Biochemist: The target is a peptidylprolyl isomerase: MFRTSITRIARFNQLTPSISTIRPFSQTVARMTIPSLPGLQVEVTQEGSGVETKRGDTIDVHYTGTLTDGKKFDSSRDRNSPLTFTVGSGQVIKGWDEGLLGMKVGEKRILTIAPALGYGARGVGGVIPPNATLIFDTELVAIK

The starting binder is a nanobody, numbered sequentially along its chain: EVQLVESGGGLVQAGGSLRLSCVASGIIFSLLATAWYRQPPGNERDWVATIFNDIKAYADSVKGRFTVSRDNAKNTLYLQMNSLEPEDTATYYCWDADYKIWGQGTLVTVSS

Folding the sequences together gives this model.
Amino acid sequence: MFRTSITRIARFNQLTPSISTIRPFSQTVARMTIPSLPGLQVEVTQEGSGVETKRGDTIDVHYTGTLTDGKKFDSSRDRNSPLTFTVGSGQVIKGWDEGLLGMKVGEKRILTIAPALGYGARGVGGVIPPNATLIFDTELVAIK
Amino acid sequence: EVQLVESGGGLVQAGGSLRLSCVASGIIFSLLATAWYRQPPGNERDWVATIFNDIKAYADSVKGRFTVSRDNAKNTLYLQMNSLEPEDTATYYCWDADYKIWGQGTLVTVSS
């Protein structure tokens, strides 16, 4: 039994749990708003817990990236090694830098990223065609 | 501030080899989709090779002769060019697809 949040009353009462118990795992519905940006769709497919990612955090992310026809172009899961990077810092495409903010460990998101927030009209030769919409199935593994 | 600088070009005889380097400053290549392009005299830039995470891809005209690689500790992208042909004569450019920037280019001339 363990629960307790405390307040200025912190000293008495609650030899029990305070507690009215509550929803520790709900992460409080007052959680951060899901990022919104033209050309970026974010769908949360599994909730996580704990603190949310912020710009400048170093995070570990598993992902599988596919084109709109379902063709996989990359996956960290095939390597059994998540990608580590500093989010919000320009180290990855803009759709990731914005779409992976406010994310909790264990949370999964599908990001649908228009070309302007991905690799644009040039694409990535041999891998991403011009003007491709990208779909990433992501999972936040850790915030370091 | 963010820059890509190519080097290693020069004049080489057909059948010879060169290794090009692209050093990045202000960015970290290890997380990025990076590529080599080339612009033959009087023509448009053509894609040559890409590194994207563990994926390496090559244009048909260079498969088996060119190898792209990356040294993360030196923040440098390489293009090893073997069995060079006169048709490989071009200015070679490094491209970073995440930052969408080009290097200034390095000229390769392959003589018969």

Where does it sit?

Structural biologist: It covers a largely hydrophobic site lined by the target's Tyr63, Phe73, Leu83, Phe85, Ile93 and Tyr119. The target's Asp74 and Arg79 add charge, and its loops around Gln91 and from Arg122 to Ile128 offer exposed backbone. All structures and outcomes here are computed, not measured.

Biochemist: What happens in the first trial, with binder mutations N53I, I55F and W95K?

Structural biologist: Predicted affinity is far lower than for the start, our reference. No reliable pose emerges. Isoleucine cannot reproduce Asn53's hydrogen bonds to target Tyr63 and Asp74, and lysine puts a positive charge where Trp95 lay against target Arg122. Either could contribute.

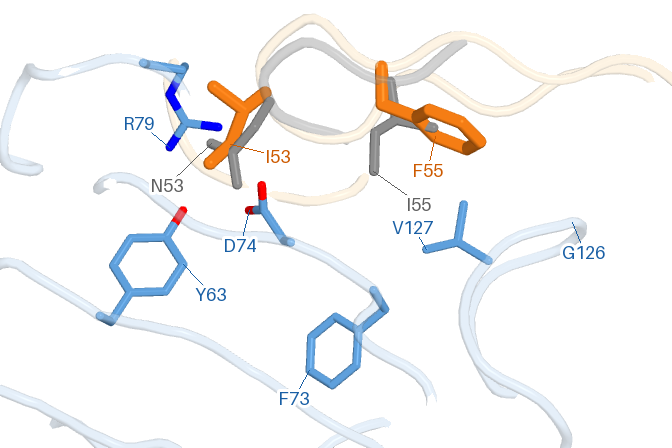
N53I and I55F overlaid on the earlier pose near target Tyr63, Phe73 and Asp74, with old side chains gray, new ones orange and target residues blue. These views use one predicted model apiece and draw its polar contacts as dashes; a bond that most other predictions lack is treated as absent in the text.

Biochemist: And A33W, F52L and I55W?

Structural biologist: They are strongly disfavored by the calculation. Trp33 reaches more of the target, but Leu52 gives up Phe52's packing against target Phe73, Tyr119, Val127 and Ile128, and binder Asn53 loses its hydrogen bonds. The added bulk apparently cannot compensate.

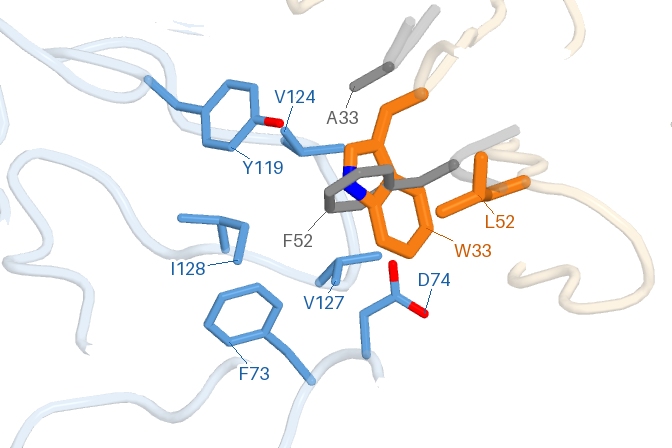
A33W and F52L near target Phe73, Tyr119 and Val127.

Biochemist: What about Y99R, in CDR3?

Structural biologist: Predicted affinity increases, making this the new reference. Tyr99 hydrogen-bonded to the backbone of target Gly90, whereas Arg99 lies against target Gln91. Binder Phe29 also settles onto target Thr58, Thr84 and Phe85, so some of the benefit may be indirect.

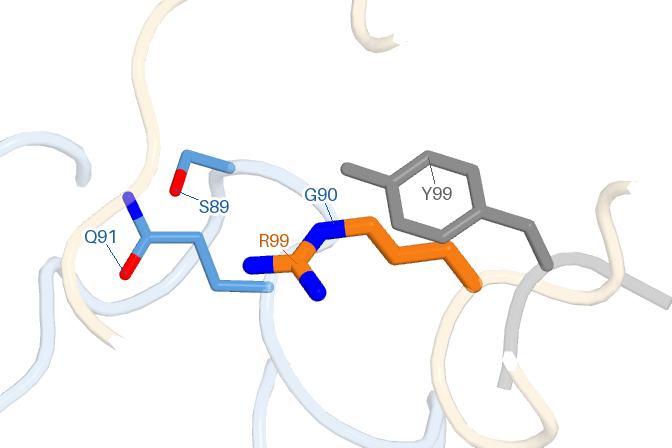
Y99R beside target Gly90 and Gln91.

Biochemist: How do T50W, F52M and N53A fare in CDR2?

Structural biologist: The predicted effect is strongly negative, with no dependable placement of the binder. The mutations remove Thr50, which bonds to the backbone of target Gly125, along with Phe52's ring and Asn53's amide. Their shares cannot be separated.

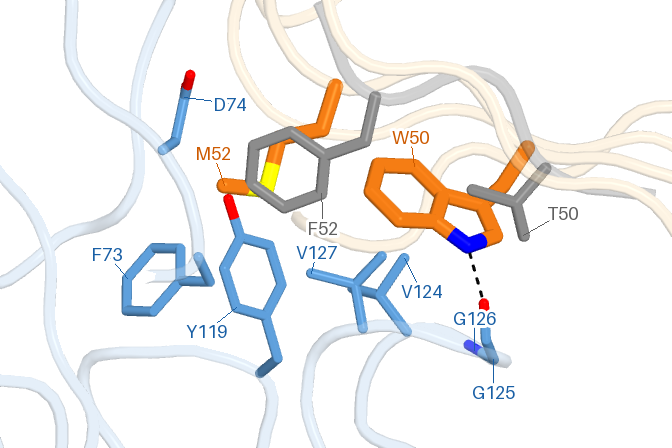
F52M and T50W near target Phe73, Tyr119 and Gly125.

Biochemist: And R99S alone?

Structural biologist: It is expected to be a weaker binder. Serine only grazes target Gly90, and binder Phe29 loses its new packing. It is probably too short to lie along target Gln91.

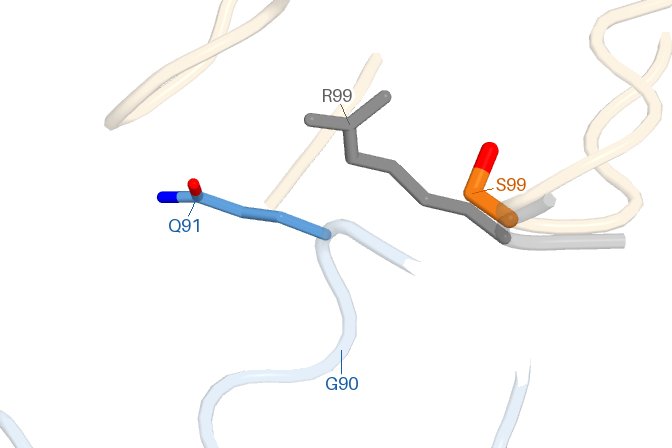
R99S beside target Gly90 and Gln91.

Biochemist: What does T50R do?

Structural biologist: Predicted affinity decreases sharply. This mutation alone leaves the pose uncertain. Threonine sits close enough to bond with the backbone of target Gly125, and I infer that a long, charged side chain does not fit there.

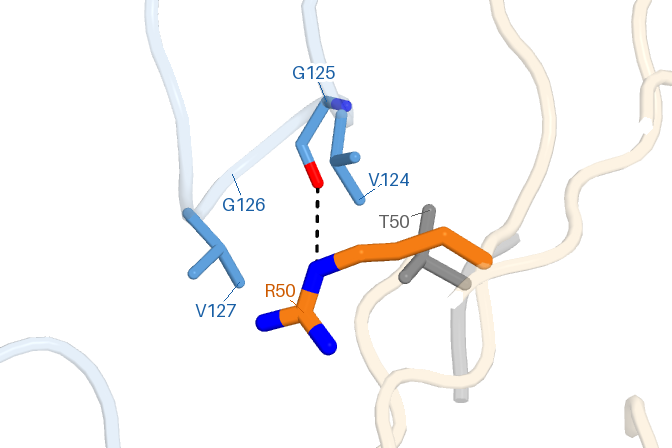
T50R by the target loop from Val124 to Val127.

Biochemist: How about L32I, D98G and K100M?

Structural biologist: Predicted affinity is lower. Ile32 keeps the contact with target Leu83, but Gly98 forfeits Asp98's hydrogen bond to target Tyr119. Met100 trades a bond to the backbone of target Gly118 for packing on Tyr119. Binder Phe29 loses its packing, and binder Asp54 approaches the like charge of target Asp74, leaving several possible causes.

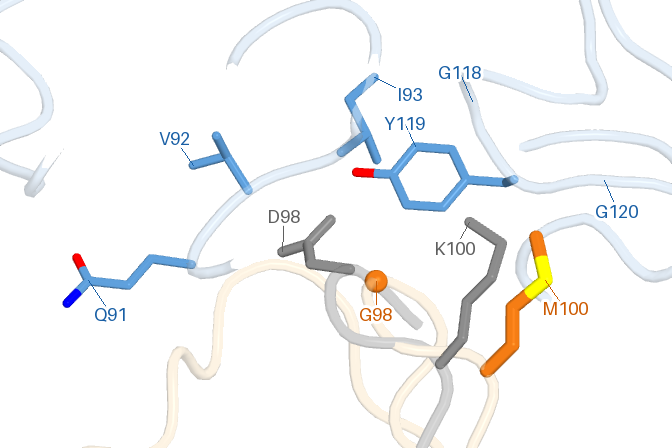
K100M and D98G near target Val92, Gly118 and Tyr119.

Biochemist: And I28T, N53G and I55T?

Structural biologist: The calculation favors them, and all three enter the reference. Thr28, like isoleucine, only skims target Gln91. Gly53 gives up the bonds to target Tyr63 and Asp74, and Thr55 loosens the contact with target Val127. These losses do not explain the gain, but Asn53 is evidently dispensable.

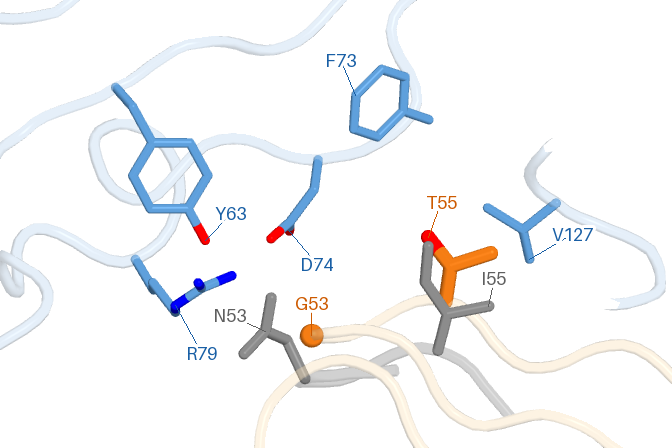
N53G and I55T near target Tyr63, Asp74 and Val127.

Biochemist: What comes of L32F, A97P and R99Q?

Structural biologist: Predicted affinity decreases. This is despite Phe32 nestling among target Tyr63, Leu83, Val92, Trp96 and Phe136, and Pro97 adding target Val124. Gln99 slips off target Gln91 and binder Phe29 loses packing, as with R99S, so losing arginine may outweigh the extra burial.

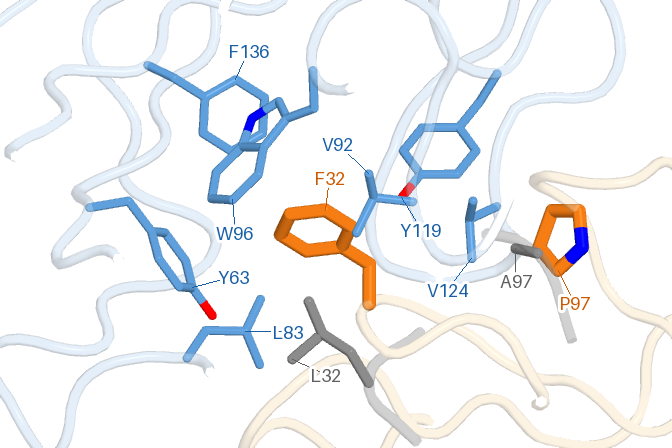
L32F and A97P among target Tyr63, Trp96, Tyr119 and Phe136.

Biochemist: And F29R, L32P and A57T?

Structural biologist: Predicted affinity is essentially unchanged, so the reference stands. Arg29 packs less widely than phenylalanine but bonds to the backbone of target Gln91. Thr57 adds a bond to the backbone of target Gly125, while Pro32 loses leucine's light contacts. These may offset one another.

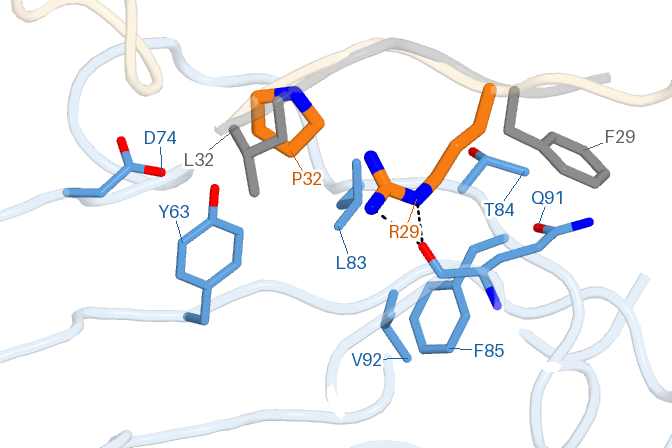
F29R and L32P near target Leu83, Phe85 and Gln91.

Biochemist: What about T50Q, W95A and R99S?

Structural biologist: This is expected to be a much weaker binder. It adopts a different pose. Gln50 still bonds to the backbone of target Gly125, but Ala95 loses tryptophan's contact with target Arg122, and Ser99 loses arginine's with target Gln91. Only R99S has an established predicted cost on its own.

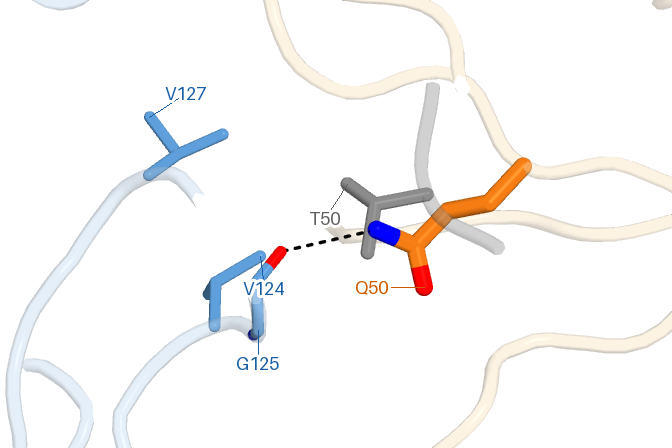
T50Q beside target Val124, Gly125 and Val127.

Biochemist: And reversing a charge with R99E?

Structural biologist: The predicted effect is negative. Glutamate touches target Gly90 and Gln91, so reaching that loop is not enough. Binder Phe29 again loses packing, suggesting that arginine helps position the neighboring CDR1 in this design.

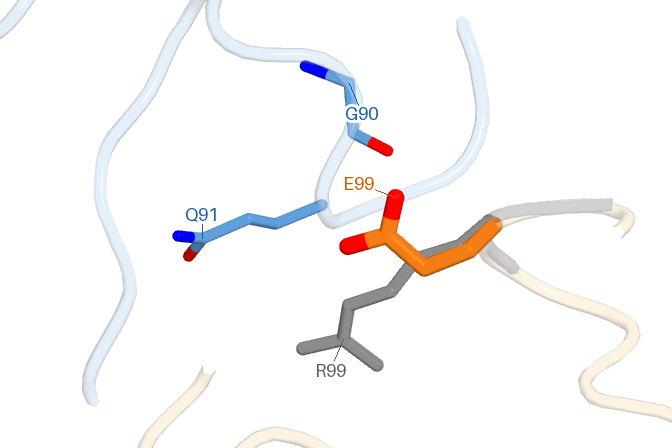
R99E against target Gly90 and Gln91.

Biochemist: How do L31P, D54G and K100D fare?

Structural biologist: Predicted affinity is higher, and this becomes the reference. Leu31 had drifted out of contact, whereas Pro31 fits against target Leu83, Phe85, Gln91 and Val92. Binder Phe29 gives up its packing but, like Ser30, bonds to target Gln91, and binder Leu32 meets target Tyr63. Gly54 swaps a salt bridge with target Arg79 for a backbone bond to target Asp74, while Asp100 loses the bond to target Gly118. Proline may brace CDR1, though no mutation is isolated.

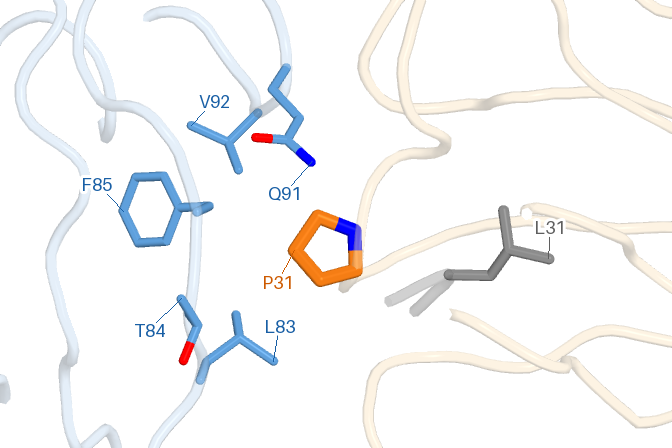
L31P near target Leu83, Phe85, Gln91 and Val92.

Biochemist: And P31D, G53R and G54L?

Structural biologist: Predicted affinity is far lower. Asp31 leaves proline's hydrophobic patch, where a charge is probably unwelcome, and CDR1's bonds to target Gln91 disappear. Arg53 bonds to target Tyr63 and forms a salt bridge with target Asp74, but also nears the positive target Arg79. Leu54 rests on that arginine and loses glycine's backbone bond.

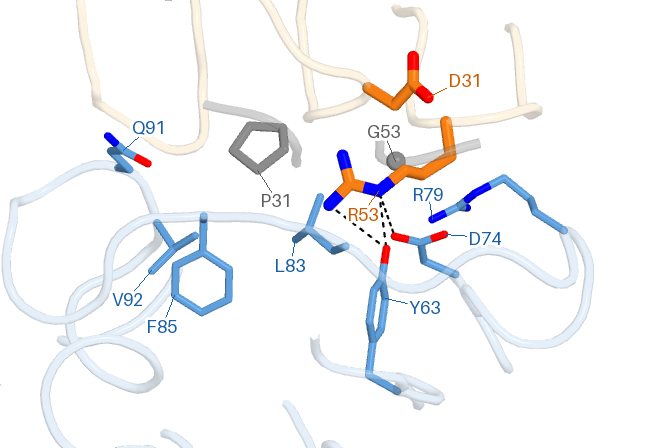
G53R and P31D near target Asp74, Arg79 and Phe85.

Biochemist: What do T34V, D98A and R99A do?

Structural biologist: The predicted effect is about neutral, and we keep the reference. Binder position 34 stays out of contact. Ala98 loses the bonds to target Ile93 and Tyr119, and Ala99 merely brushes target Gly90. Binder Phe52 and Trp95 gain target Val124, which may compensate. Asp98 and Arg99 therefore look less critical in this setting.

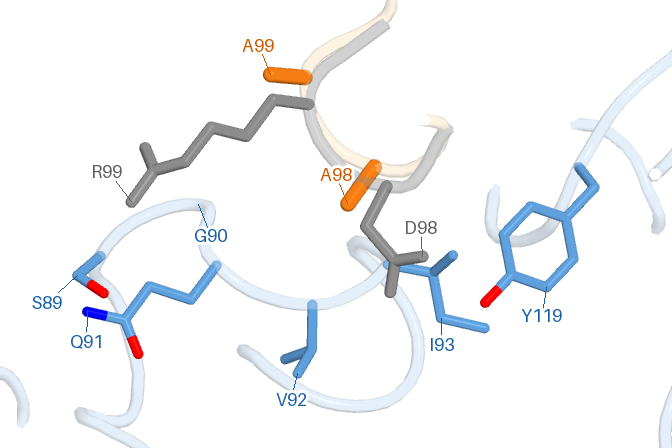
D98A and R99A near target Gly90, Ile93 and Tyr119.

Biochemist: And F29H, P31F and F52Y?

Structural biologist: Predicted affinity holds about level, so none is kept. Phe31 loses proline's contacts, but His29 packs against target Thr58, Thr84 and Phe85 and bonds to target Thr86. Tyr52 preserves the aromatic packing and adds a bond to target Tyr119, so gains plausibly balance losses.

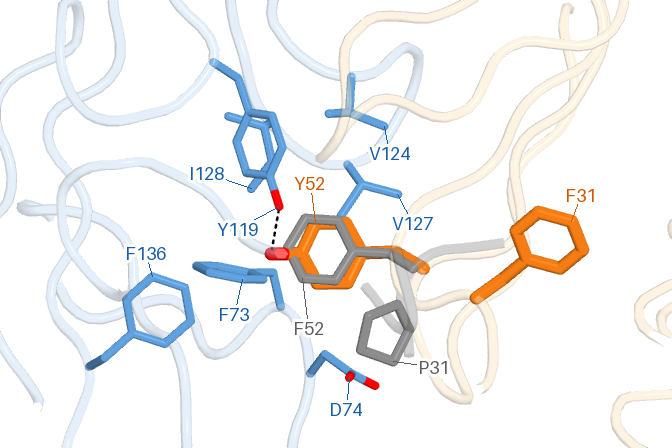
F52Y and P31F with target Phe73, Tyr119 and Phe136.

Biochemist: What about F52V, A97V and D98E?

Structural biologist: They are disfavored by the calculation. Val97 adds target Val124, and Glu98 keeps the bond to target Tyr119 but not the one to target Ile93. Val52 no longer reaches target Phe73, Asp74, Tyr119 or Ile128, making the missing ring a likely cause.

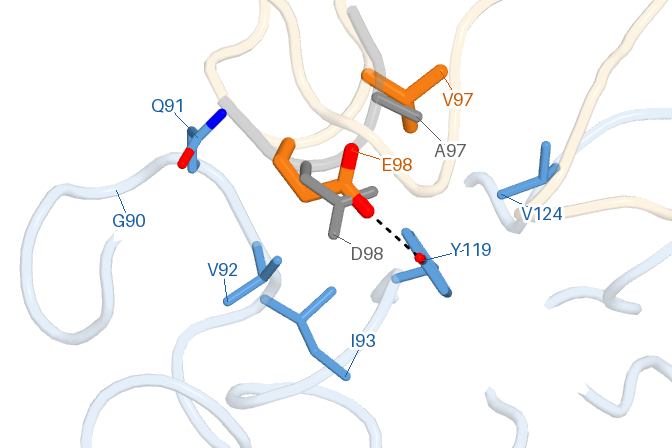
D98E and A97V near target Ile93, Tyr119 and Val124.

Biochemist: Which design comes out best overall?

Structural biologist: The one carrying I28T, L31P, N53G, D54G, I55T, Y99R and K100D. Its predicted affinity is far higher than the start's, and its interface is modelled with confidence.

Its sequence is: EVQLVESGGGLVQAGGSLRLSCVASGITFSPLATAWYRQPPGNERDWVATIFGGTKAYADSVKGRFTVSRDNAKNTLYLQMNSLEPEDTATYYCWDADRDIWGQGTLVTVSS

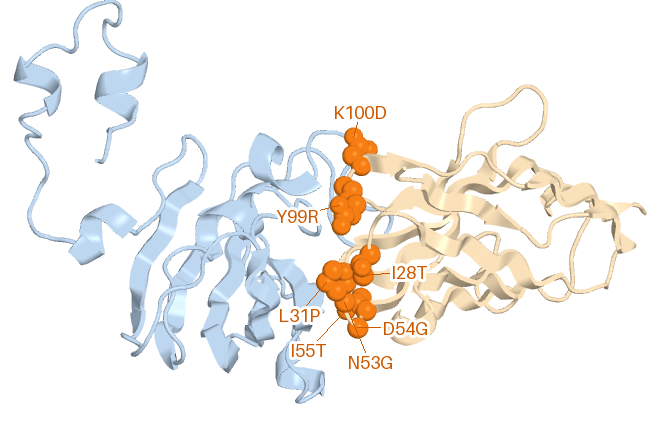
The final complex, with the target pale blue, the binder pale orange and side chains that differ from the start as orange spheres.

Biochemist: So what does this target want from a binder?

Structural biologist: The predictions favor an aromatic ring at binder position 52, against target Phe73, Tyr119 and Val127, and a small threonine at 50, bonding to target Gly125. In CDR1 they favor nonpolar Pro31 and Leu32 on the patch around target Leu83 and Val92, with binder residues 29 and 30 bonding to target Gln91. Compact Gly53, Gly54 and Thr55 suit the approach to target Asp74, which the binder's 54 and 55 hydrogen-bond.

In CDR3, the favored design keeps Trp95 against target Arg122, Asp98 bonded to target Ile93 and Tyr119, and Arg99 along target Gln91, although the last two can be replaced together in the final setting.

The clearest things to avoid are arginine at binder position 50 and serine or glutamate at 99. With less certainty, because they come in combinations, the predictions also argue against other large residues at 50, nonaromatic ones at 52, aspartate at 31, bulk at 53 to 55 and replacing Trp95.